The target was 6,7-dimethyl-8-ribityllumazine synthase from Cupriavidus pinatubonensis.

Target sequence: MDHGFYPSNLDGEGLRIGIVQARFNEPVCAELLEACVAELEKLGVEGEDTLVVTVPGALEVPLALQKMAESGQFDALVALGAVVRGETYHFELVSNESGAGITRVGLDFNMPVANGILTVDTDEQAHARTREKGRDCARAAVEMANLVVALDSLRDQEDEEDEDDDE

Starting nanobody, numbered sequentially along the chain: EVQLVESGGGLVQPGGSLRLSCAASGFTFSDYPMSWVRQAPGKGLEWIGVILQAGITYYNPSLKSLVTISRDNSKNTLYLQMNSLRAEDTATYYCARDLIVFLGGGIEGMDIWGQGTTVTVSS

Folding the sequences together gives this model.
Amino acid sequence: MDHGFYPSNLDGEGLRIGIVQARFNEPVCAELLEACVAELEKLGVEGEDTLVVTVPGALEVPLALQKMAESGQFDALVALGAVVRGETYHFELVSNESGAGITRVGLDFNMPVANGILTVDTDEQAHARTREKGRDCARAAVEMANLVVALDSLRDQEDEEDEDDDE
Amino acid sequence: EVQLVESGGGLVQPGGSLRLSCAASGFTFSDYPMSWVRQAPGKGLEWIGVILQAGITYYNPSLKSLVTISRDNSKNTLYLQMNSLRAEDTATYYCARDLIVFLGGGIEGMDIWGQGTTVTVSS
């Protein structure tokens, strides 16, 4: 018996993507952004459909994402940043609160949000992961945007009663 | 004090080339996307292009073949190279710090502007 299977869809054509980039640890964040926008272009997302907003640091990312989600102008969002462990409690606070905030925005607004905030022990670890993380976030944003649309069509099928019904 | 100061404008003959500079001070230049915008006499603002922090650029399609944007983060300086200049390229050229970057173009996200430098293309 054939069963339902929804393959991943990496076609970015027509998708509107919003990116919030933290400025803290600028060299890492610049590399993350470069990798992310390059991959979005490869997936077919047009520059005119991409918006980039910068914020001071990872703790400021969730509010910017929330404002973007509220606008209704985007199909998916991406968060980019780097949090590097220090000797203080601030590393865990920043990492946990930014991650929780990003997740809450996605769920509260039914908005795919790819979390590309690196949480690492050293700057060297951060730089080693920028290309892969930026690329993976772009791919996740596009795949999830397409998945949400597909899942929404299941609900629309249940509610479709008034379209061109000749019966 | 946050400042952007353009320089390098002046008189140039048609077909000539010119390189504009924009010196930034009072903020961490390398943290921000930077943009160029121009305004011809009696006309509205025209977005030229943006350069992201690591150097990737996006241009107004109508100007893409005429201009090159670059930056030197170690010198806090943004550049605009213009080639094959025409009379219609006569304008005041502004650099701007860009907080809300429309990769397809737009000026609404630019919060700090320079005073502008005037380029006149005339024989």

All structures and binding outcomes here were predicted by computation, and none was measured.

The first variant put threonine in place of Leu99 in the binder's CDR3, where the leucine made a backbone-to-backbone hydrogen bond with target Thr54. The predicted outcome was a loss of affinity, and leucine stayed. The variant could not be placed reliably on the target. Threonine offers the same backbone groups, so the loop may have needed a larger or more hydrophobic side chain to hold its shape.

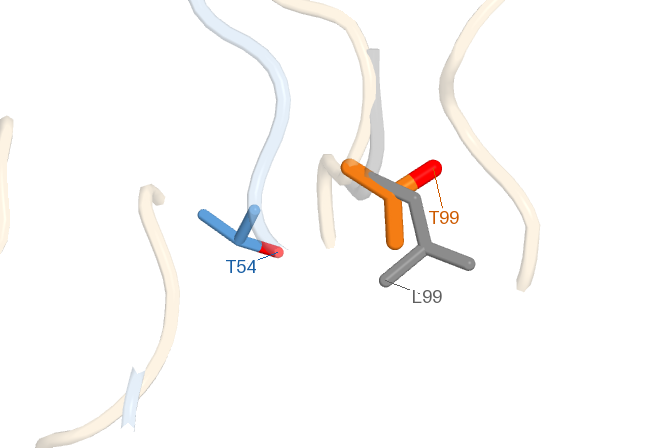
Threonine (orange) in place of binder Leu99 (gray), with target Thr54 (blue). In every panel, a dashed line is a polar contact in that particular model; the text follows the consensus of the predictions, so the two can differ.

In CDR2, serine was tried in place of Gln53, which hydrogen-bonded to target Gln21. This variant was expected to come out far behind the parent sequence and was dropped. No dependable binding mode emerged. Serine may have been too small either to reach Gln21 or to make up for it by packing.

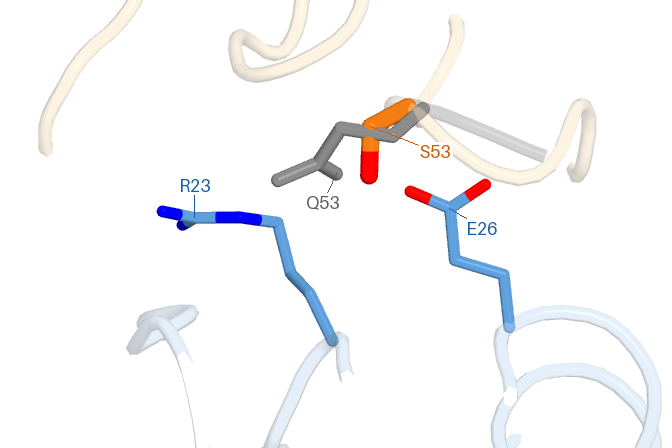
Serine in place of binder Gln53, with the old binder laid onto the new pose and target Arg23 and Glu26 drawn.

Next came tyrosine in place of Ile100, a CDR3 residue lying against Leu51 and Val53 on a target strand. The calculation placed it far below the parent sequence, so isoleucine was retained. The model settled on no convincing complex, and a bulky ring with a polar tip probably fitted this small aliphatic patch poorly.

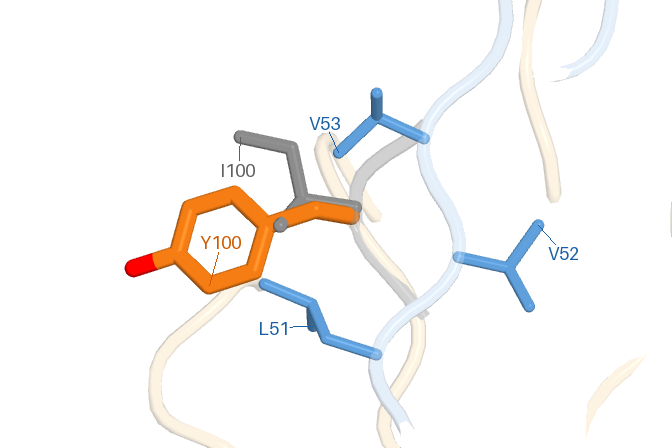
Tyrosine in place of binder Ile100, with target Leu51, Val52 and Val53.

Further along CDR3, arginine went in place of Phe102, which rested on target Leu51. Carrying this mutation, the binder was predicted to attach more firmly, and it became the parent sequence. Arg102 kept the Leu51 contact, lay against target Glu48 and hydrogen-bonded to that residue's backbone. Binder Tyr58 now met target Val37, and binder Leu103 gained a backbone hydrogen bond with target Gly47. In CDR1, Asp31 lost its contact with the like-charged target Glu26, while Tyr32 gave up a hydrogen bond to target Arg23. Arginine likely suited the site because its aliphatic stem could pack while its tip donated a hydrogen bond.

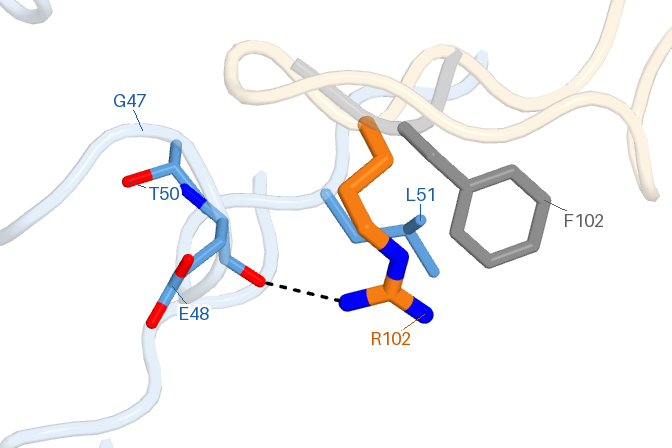
Arginine in place of binder Phe102, with target Gly47, Glu48, Thr50 and Leu51.

On that background, threonine was put in place of binder Gln53, the hydrogen-bond partner of target Gln21. The prediction was a gain of affinity, and the mutation was carried forward. Thr53 leaned on target Arg23, and new packing appeared between binder Ile56 and target Ala30, and between binder Val101 and target Val52. A shorter residue may have let CDR2 settle closer. Since serine had fared badly, though in an earlier background, threonine's methyl group probably mattered too.

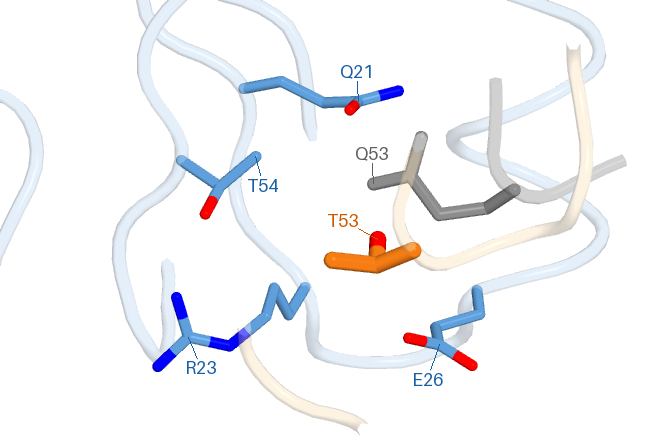
Threonine in place of binder Gln53, with target Gln21, Arg23, Glu26 and Thr54.

Phenylalanine was then tried in place of binder Leu99, which by now only grazed target Val52 and Val53. The variant was expected to trail the parent sequence and was set aside. The ring made no closer contact than leucine had, and binder Val101 lost its packing against target Val52. The extra bulk seemed to disturb the neighboring stretch of CDR3.

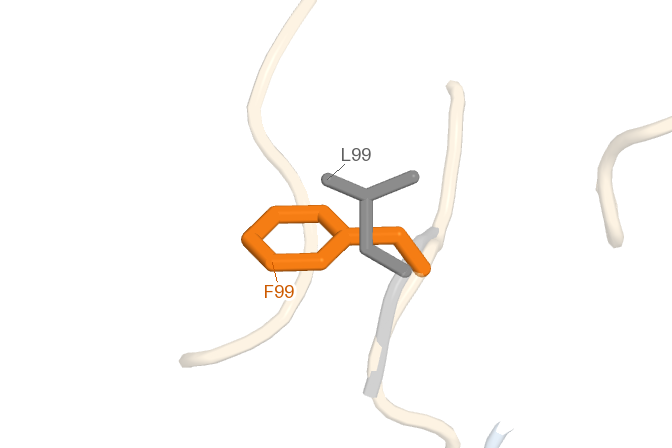
Phenylalanine in place of binder Leu99, with no target residue near enough to draw.

Another variant had leucine in place of binder Ile100, which still sat on target Leu51 and Val53. Modelling ranked it far below the parent sequence, and isoleucine again stayed. There was no trustworthy pose from which to read contacts. The two residues are isomers, so this position apparently depended on shape, perhaps on the β-branching that favors an extended backbone and that tyrosine also lacks.

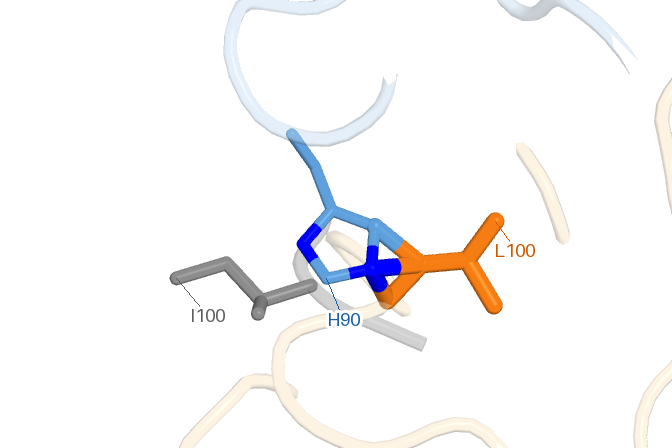
Leucine in place of binder Ile100, with the old binder laid onto the new pose and target His90 drawn.

Valine went in place of binder Arg102, which touched target Glu48 and Leu51 and hydrogen-bonded to the Glu48 backbone. With valine, the binder was predicted to hold slightly less firmly, so arginine was kept. Val102 touched both residues but made no hydrogen bond, and binder Asp31 lost the packing and salt bridge it had by then formed with target Arg23. The small penalty suggested that packing did much of the work here and that arginine's polar tip added a little.

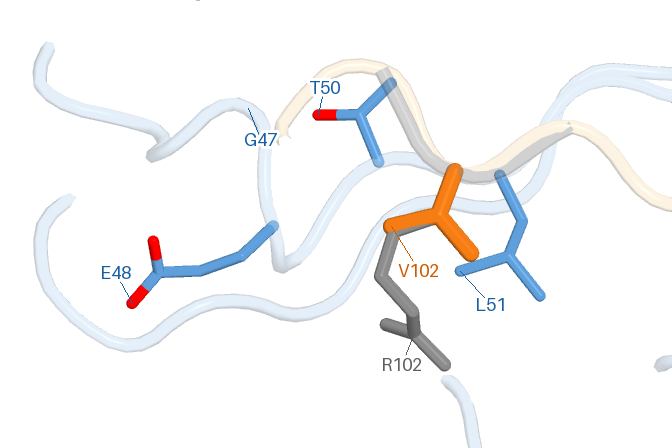
Valine in place of binder Arg102, with target Gly47, Glu48, Thr50 and Leu51.

The next mutation was isoleucine in place of binder Leu99, still in glancing contact with target Val52 and Val53. The computed outcome was a slight gain of affinity, and this variant became the parent sequence. The contacts were unchanged and did not explain the gain. A residue both hydrophobic and β-branched may have steadied the loop in a way polar threonine could not.

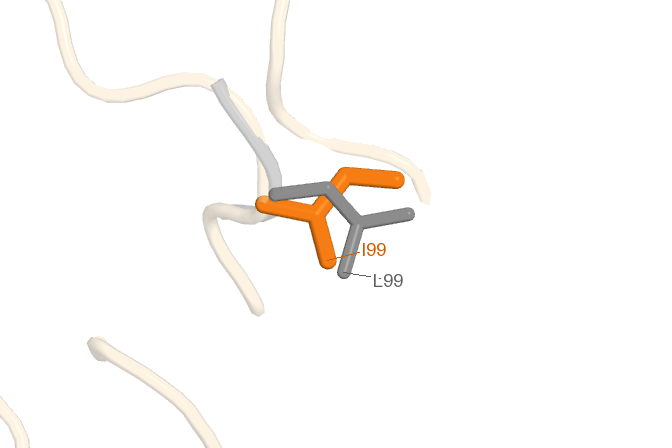
Isoleucine in place of binder Leu99, with no target residue close enough to show.

In CDR1, phenylalanine was put in place of Pro33, which at this stage had no consistent contact with the target. The variant was expected to finish behind the parent sequence, and proline remained. Phe33 reached target Leu33, Val52 and Thr54, and binder Ala54 met target Ala30. However, binder Asp31 traded its salt bridge with target Arg23 for a place beside the like-charged target Glu26, and binder Thr53 lost a hydrogen bond to that glutamate. The added hydrophobic contact apparently did not repay the disrupted polar network.

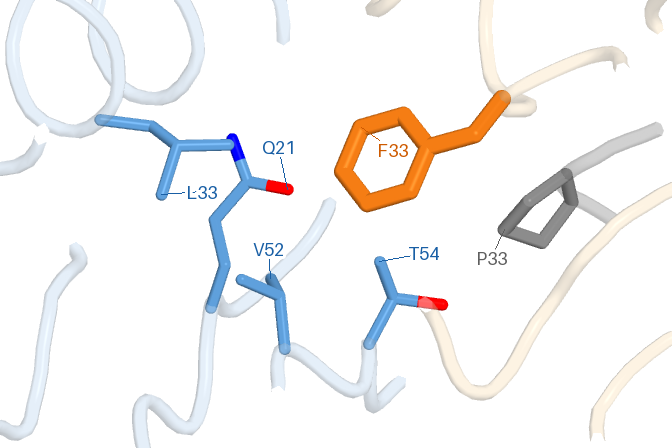
Phenylalanine in place of binder Pro33, with target Gln21, Leu33, Val52 and Thr54.

Tyrosine followed in place of binder Ile99, which only brushed target Val52 and Val53. The prediction put it below the parent sequence, and it was discarded. Tyr99 engaged the strand no better, and binder Ala54 lost contact with target Glu26. As with phenylalanine at this position, a ring may have shifted how the binder sat.

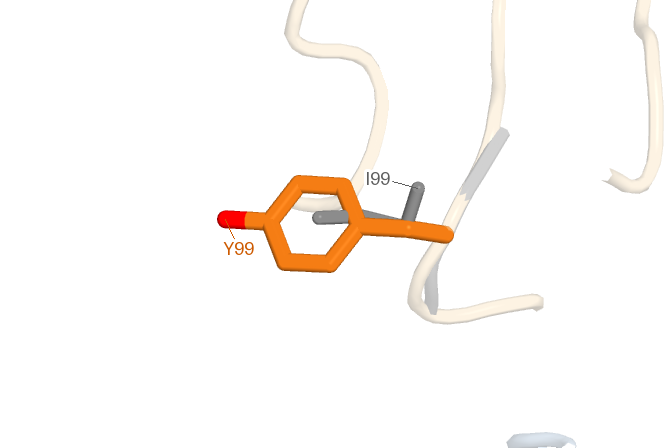
Tyrosine in place of binder Ile99, with no target residue within drawing range.

Glycine was tried in place of Ala54, the CDR2 residue resting against target Glu26. So changed, the binder was predicted to attach about as firmly, and the parent sequence stood. Gly54 made a hydrogen bond from its backbone to Glu26, while binder Thr53 lost its own to the same residue. One bond plausibly offset the other.

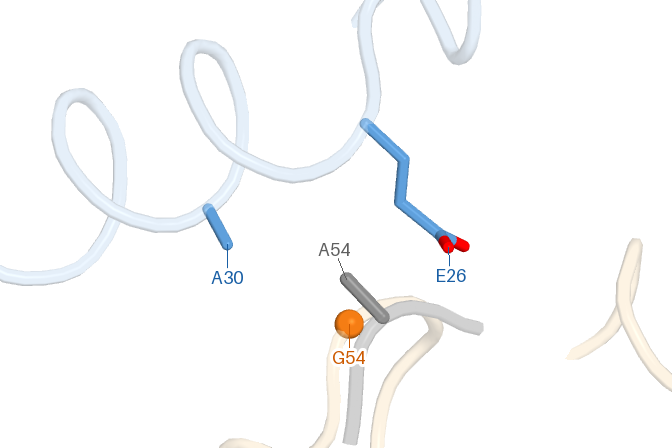
Glycine in place of binder Ala54, with target Glu26 and Ala30.

Serine then went in place of binder Asp31, which lay against target Arg23 and formed a salt bridge with it. Essentially no change in affinity was predicted, and aspartate was kept. Ser31 made only faint contact with target Arg23 and Thr54. The salt bridge therefore seemed to contribute little net benefit, as is common when charged groups must shed water to pair.

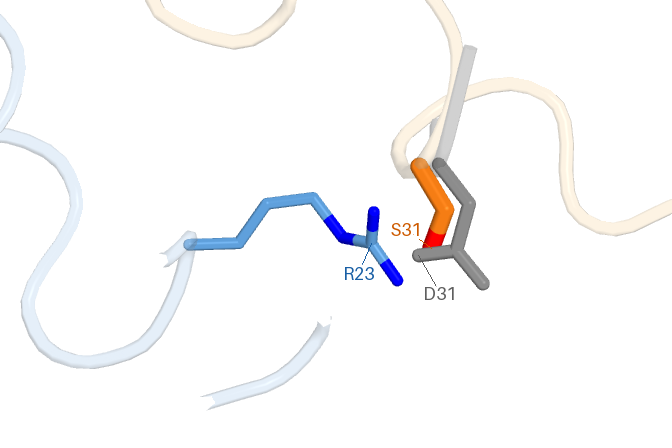
Serine in place of binder Asp31, with target Arg23.

Glutamine was restored in place of binder Thr53, which packed against target Arg23 and hydrogen-bonded to target Glu26. This variant was expected to fall far behind the parent sequence, so threonine stayed. Gln53 regained its bond to target Gln21 and touched Glu26, but the binder lost the Asp31 salt bridge, the packing of Ala54 on Glu26 and that of Ile56 on target Ala30. This supported the idea that the longer side chain held CDR2 away from the target helix.

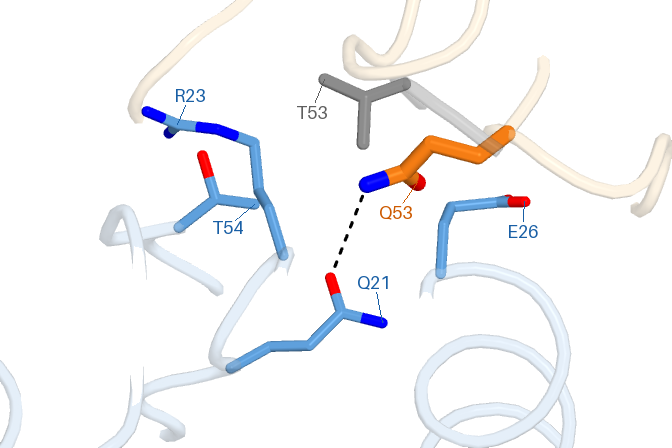
Glutamine in place of binder Thr53, with target Gln21, Arg23, Glu26 and Thr54.

The best design carried threonine in place of Gln53, isoleucine in place of Leu99 and arginine in place of Phe102. It was predicted to bind far better than the starting nanobody, and its interface was modelled with confidence.

Final sequence: EVQLVESGGGLVQPGGSLRLSCAASGFTFSDYPMSWVRQAPGKGLEWIGVILTAGITYYNPSLKSLVTISRDNSKNTLYLQMNSLRAEDTATYYCARDIIVRLGGGIEGMDIWGQGTTVTVSS

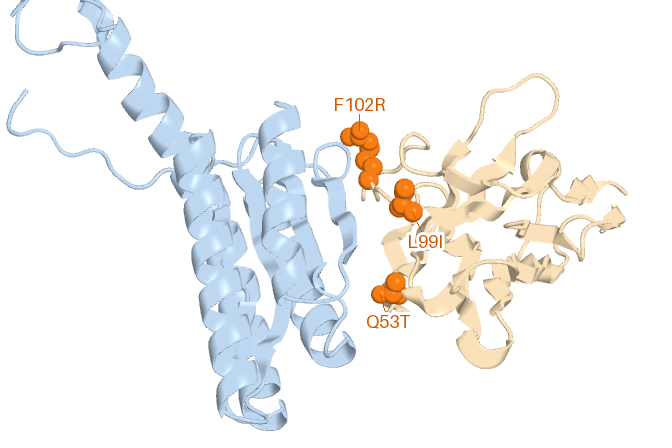
The whole final complex, with the target pale blue, the binder pale orange and the side chains that differ from the start as orange spheres.

Overall, the predictions favored a binder whose CDR3 ran along the target strand and adjoining loop, with Val101, Leu103 and Gly104 making backbone hydrogen bonds to target Val52, Thr50 and Gly47. They favored isoleucine at binder position 100 against target Leu51 and Val53, an aliphatic residue at 99, and arginine, narrowly over valine, at 102 beside target Glu48. In CDR2 they preferred threonine at 53, bridging target Arg23 and Glu26, while binder Ile56 and Tyr58, which were never varied, covered the target helix from Ala30 to Val37. Serine at binder position 31 and glycine at 54 were tolerated. They disfavored aromatic rings at 33, 99, 100 and 102, threonine at 99, leucine at 100, and serine or glutamine at 53.